Student: Which surface of the target, an antibiotic biosynthesis monooxygenase from Bacillaceae, does this nanobody cover?

Target: MNVYMTTGTFDFLKKIENKYPGEMVMMVNQNGALLLHETAGKTVFSAPRRYEAIEAIGEIPNEGFAIMNNIPVTEEGRPLFEHQMKGKGVVLKNVSGLIALRVLRPLTSNTYIIMSVWENETDYEKWQSSPANFLADHQNTISSGQQKIFESAPYTSEYMITE

Starting nanobody: QVQLQESGGGLVQAGGSLRLSCAASGRLDDLIAMAWFRQTPGKEREFVAAILEESGILLYADSVKGRLTISRGNAKNTVSLQMNVLKPDDTAVYYCAAFIIEDDVLEEYWGQGTQVTVSS

Tutor: A largely helical patch around target P131, F134 and L135, reaching N94. All three CDRs and some framework residues meet it. Numbering is sequential, without antibody conventions. Every structure and binding outcome here is computed, and none is measured.

Student: Each round mutates the parent, the best nanobody so far. What do I57M, F99K and D104F do?

Tutor: Predicted affinity is far lower, and no reliable binding arrangement emerges. F99 in CDR3 lies against target P131, A132, F134 and L135, a nonpolar patch that probably suits lysine poorly, though the other mutations may contribute.

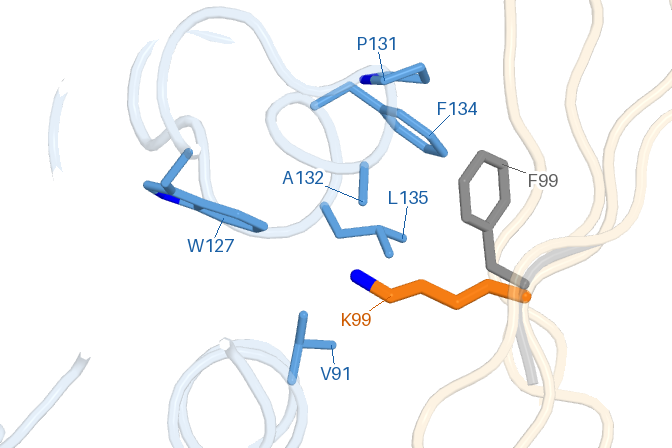
F99K on the parent's pose near target P131, F134 and L135, with the old side chain gray, the new orange and target residues blue. Only one of the repeated predictions is pictured each time, with dashes for its possible hydrogen bonds; the description keeps to bonds found in a majority of the models.

Student: And A50M, I101L and L106S?

Tutor: They come out far behind in the prediction, without a dependable pose. Methionine may crowd target F134, which the small A50 touches, while serine shortens the CDR3 side chain that meets target L135.

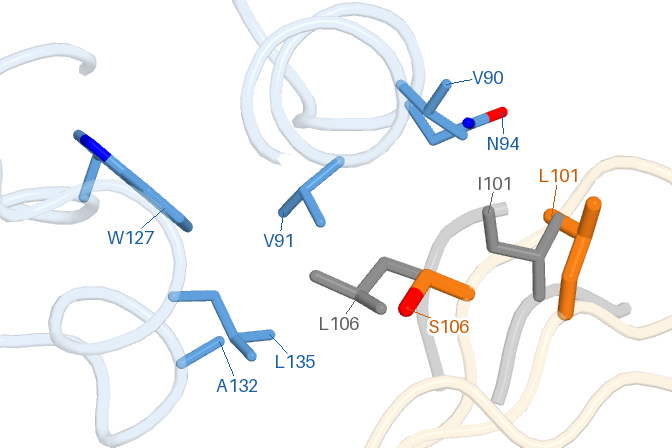
L106S and I101L on the parent's pose near target N94 and L135.

Student: What about A35R with L106V?

Tutor: The pair is computed to be strongly unfavorable, leaving the placement uncertain. A35 in CDR1 touches target F134, where a long, charged arginine may not fit. Valine's share is unknown.

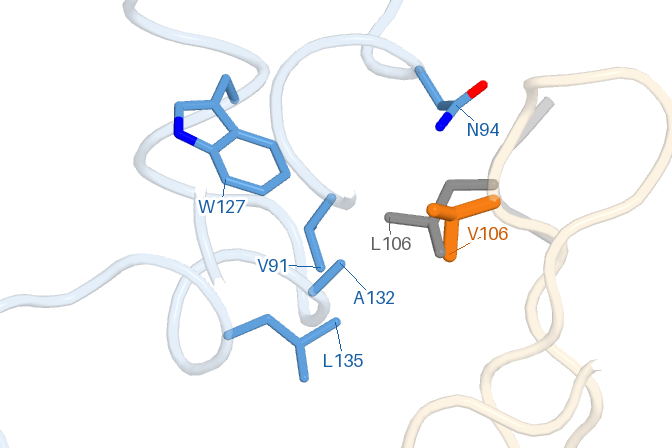
L106V on the parent's pose near target V91, N94 and L135.

Student: A33V with I57L?

Tutor: Predicted affinity is higher, making this the parent. V33 in CDR1 meets target V91, and L57 in CDR2 settles against target Q84, which isoleucine only grazed. Binder I32 shifts from L135 to V91 and binder L52 gains G87 and K88, while A35 loses F134 and F99 loses L135. Broader coverage of the V91 helix plausibly outweighs those losses.

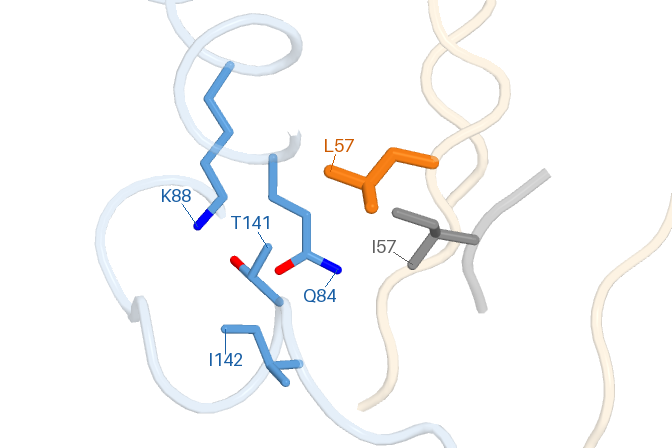
I57L with target Q84 and K88.

Student: How do L57Y, I101H and E108W fare?

Tutor: They come out well behind in the prediction, with no trustworthy pose. These positions touch target Q84, N94 and P131 respectively, and rings may be too bulky at one or more.

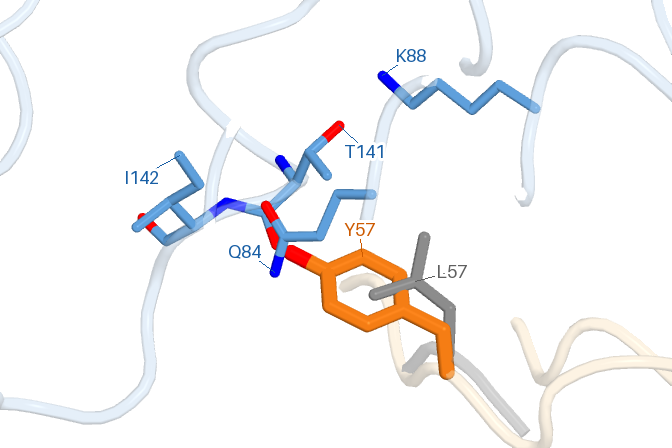
L57Y on the parent's pose near target Q84 and K88.

Student: I32L, A50P and L106F?

Tutor: Predicted affinity is much lower, and docking is unresolved. In this parent, L106 lies against target V91 and N94, with a backbone hydrogen bond to N94. Phenylalanine could disturb that fit, or proline could distort the strand facing target F134.

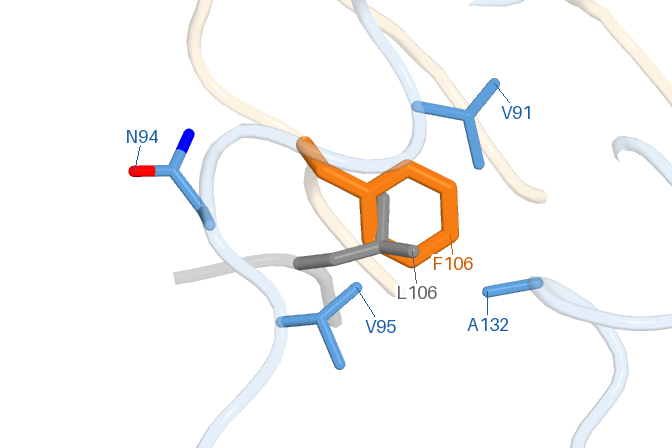
L106F with target V91 and N94.

Student: What happens with I32D, L52G and D104G?

Tutor: The combination is computed to be unfavorable, and the nanobody binds differently in the model. Position 32 loses target V91. Position 52 trades target G87, K88 and L135 for a glancing touch on E76, and the backbone bond from 104 moves from target N94 to target R105. Removing two hydrophobic side chains may release the original site.

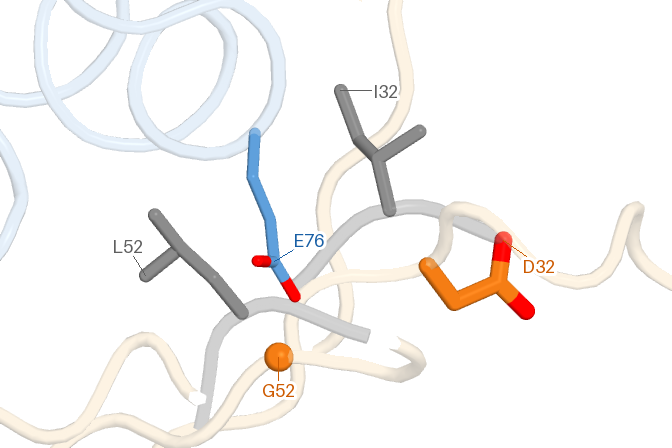
L52G and I32D near target E76, with the old binder laid onto the new pose.

Student: And S55T alone?

Tutor: Predicted affinity is essentially unchanged, so the parent stays. Either residue at this CDR2 position only brushes target G87. Binder K65 gains a hydrogen bond to the target's I142 backbone, without evident benefit.

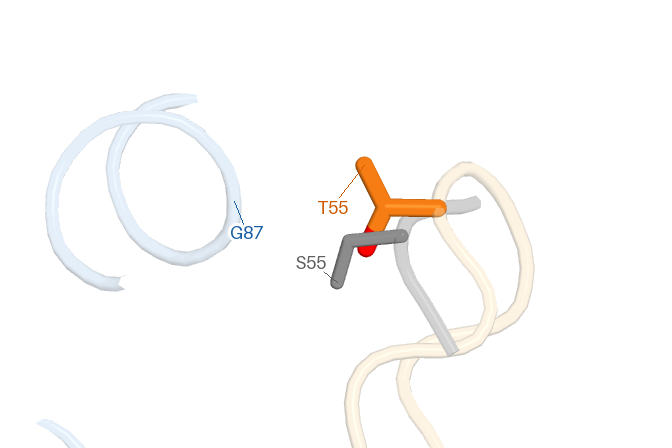
S55T beside target G87.

Student: L59Y with D104N?

Tutor: That comes out far behind in the prediction, with no convincing placement. L59 in CDR2 sits among target K88, F134 and T141, possibly too tightly for tyrosine. D104 bonds to target N94 through its backbone, which asparagine could in principle preserve.

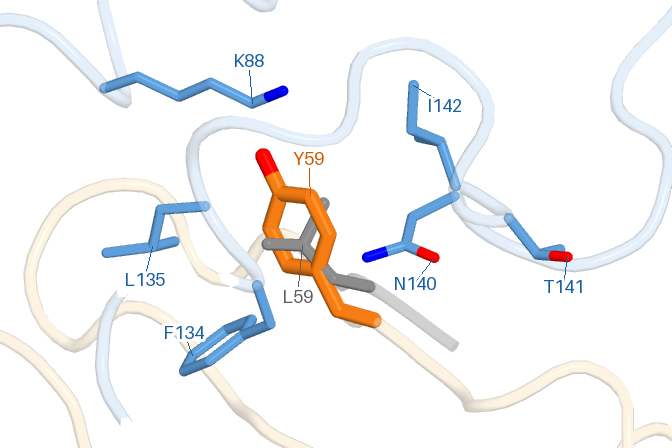
L59Y among target K88, F134 and T141.

Student: L59S with L106D?

Tutor: Predicted affinity is sharply lower, and no pose is dependable. Both leucines become small and polar, presumably giving up hydrophobic contact with target F134 and V91 respectively.

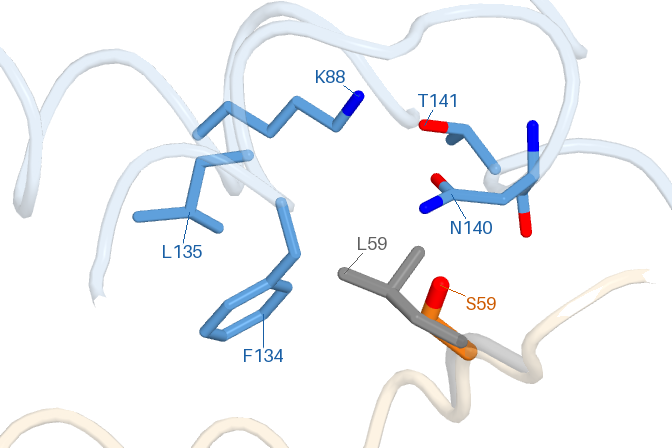
L59S on the parent's pose near target K88, F134 and T141.

Student: What about I32V alone?

Tutor: It is computed to be favorable and is carried forward. Valine keeps the contact with target V91 using one carbon fewer. A smaller group may fit more easily, but the contacts don't explain the gain.

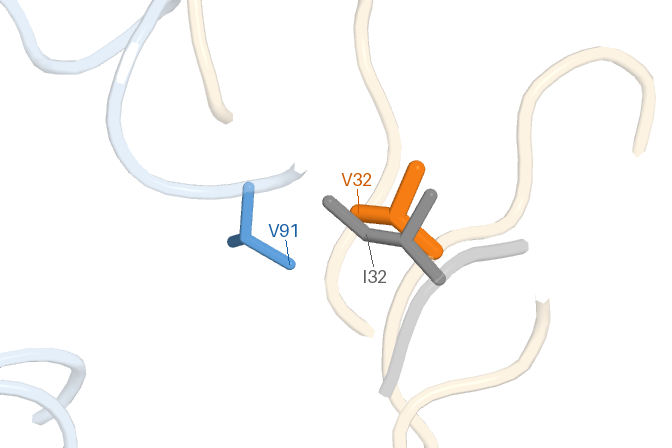
I32V beside target V91.

Student: V33F with L59R?

Tutor: They come out a long way behind in the prediction, without a settled pose. Phenylalanine may crowd target V91, and arginine brings positive charge near target K88 and F134. Either could be responsible.

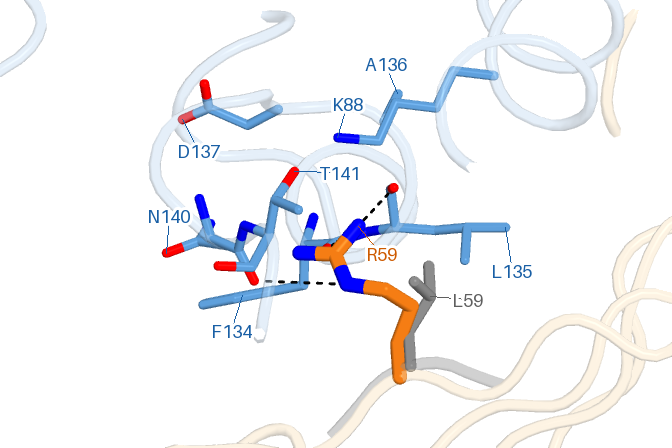
L59R near target K88, F134 and N140.

Student: F99Y with V105K?

Tutor: Predicted affinity is higher, and both enter the parent. Y99 keeps a ring against target A132 and F134 but loses P131. K105, like valine, only skims target N94 and S96. In the framework, D62 gains target N140, K65 shifts toward target T141 and I142, and Y60 loses its backbone bond to N140. Neither mutation can be credited alone.

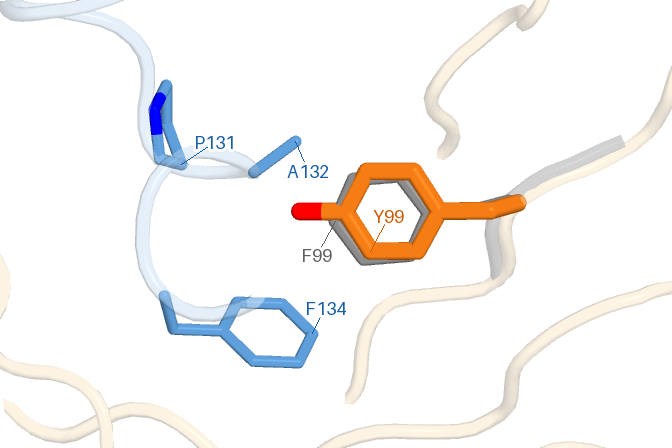
F99Y with target P131, A132 and F134.

Student: And L106K alone?

Tutor: It is computed to be highly unfavorable, with no credible pose. This isolates position 106: a charged side chain apparently cannot replace leucine against target V91 and N94.

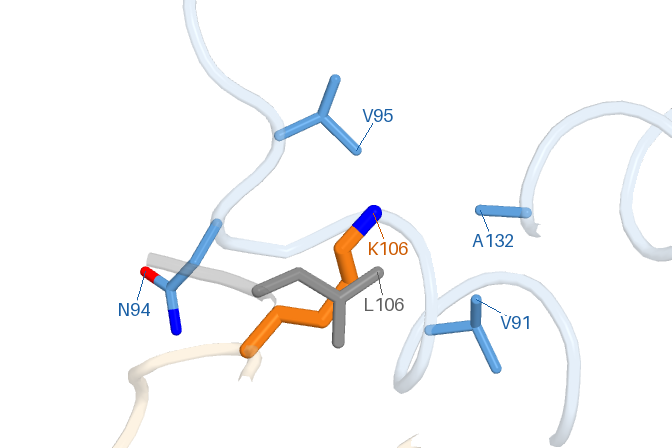
L106K with target V91 and N94.

Student: V32A, G56D and L57I?

Tutor: Together they come out ahead in the prediction and become the parent. A32 still touches target V91, D56 makes no lasting contact, and the restored I57 reaches target H83 as well as Q84. Binder Y60 and D62 gain backbone hydrogen bonds with target T141 and N140 respectively, which may help secure that edge.

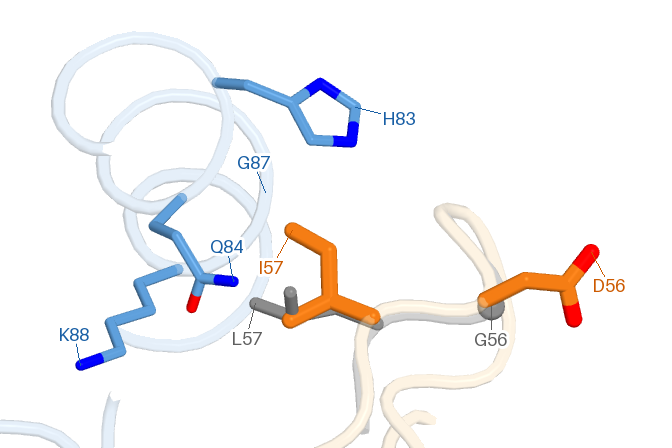
L57I and G56D near target H83, Q84 and K88.

Student: I57S with Y99V?

Tutor: Predicted affinity is far lower. S57 loses target Q84 and only grazes H83, while V99 loses target A132 and F134. Binder A32 leaves V91, and Y60 loses its bond to T141. New contacts with target G87, V90 and S130 apparently cannot compensate.

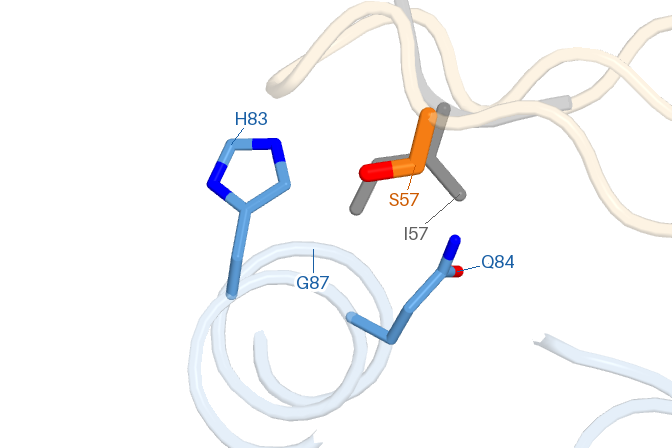
I57S near target H83, Q84 and G87.

Student: L59I, Y99D and I101V?

Tutor: The set is computed to be very unfavorable, and the placement is uncertain. Aspartate replaces the ring beside target F134 with a charge, a plausible cause, although the subtler mutations facing target K88 and N94 may also matter.

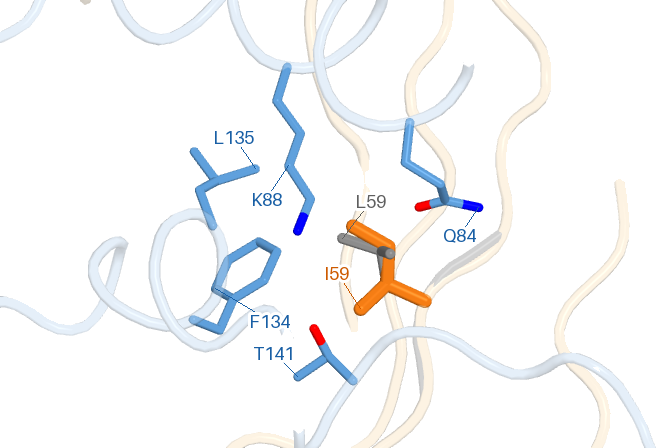
L59I on the parent's pose near target K88, F134 and T141.

Student: What does I57F do?

Tutor: It comes out behind in the prediction, so the parent stays. Phenylalanine keeps target H83 and Q84 and adds G87, but binder D62 no longer rests against target N140. The ring may nudge the nanobody out of its best fit.

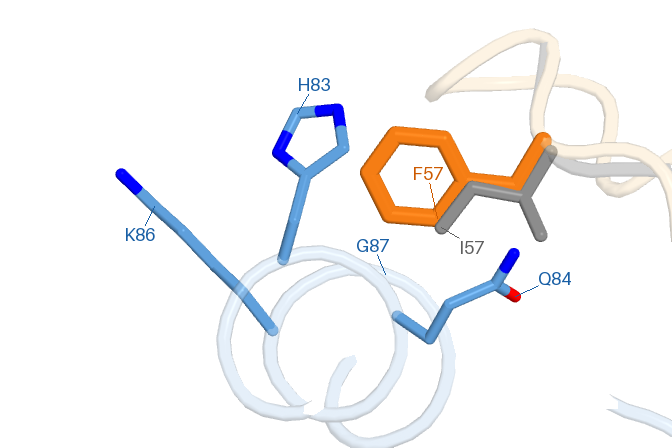
I57F with target H83, Q84 and G87.

Student: Which design is best overall?

Tutor: The one carrying I32A, A33V, G56D, F99Y and V105K, with position 57 back at isoleucine. Its predicted affinity is far higher than the start's, and its interface is modelled with confidence.

Final nanobody: QVQLQESGGGLVQAGGSLRLSCAASGRLDDLAVMAWFRQTPGKEREFVAAILEESDILLYADSVKGRLTISRGNAKNTVSLQMNVLKPDDTAVYYCAAYIIEDDKLEEYWGQGTQVTVSS

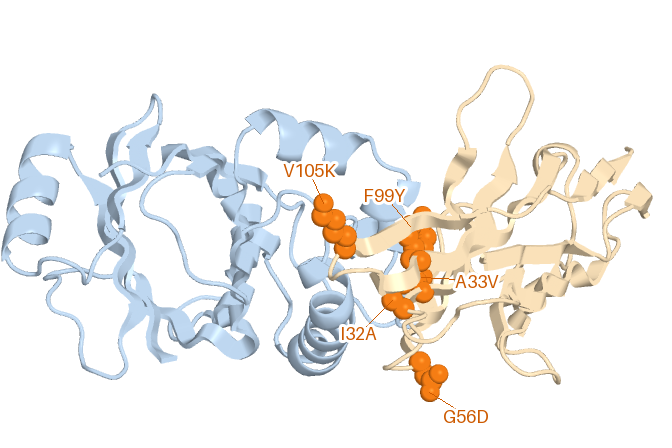
The final complex, target pale blue and binder pale orange, with side chains that differ from the start as orange spheres.

Student: So what does this target want from a binder?

Tutor: The predictions favor hydrophobic cover for target F134 and V91. Around F134, the binder supplies F37, F47, a small A50, L59 and an aromatic ring at 99. Against V91, it places compact side chains at 32 and 33, plus L106. Binder L52 meets K88, I101 meets N94, and a medium aliphatic residue at 57 suits Q84. Backbone hydrogen bonds to target N94, N140 and T141 secure the edges.

The clearest things to avoid are lysine at 106 and phenylalanine at 57, each tested alone. The predictions also discourage charge or lost bulk at 99 and replacing L59, though that evidence comes from combined mutations. New charges appear tolerated at 56 and 105, which make little contact with the target.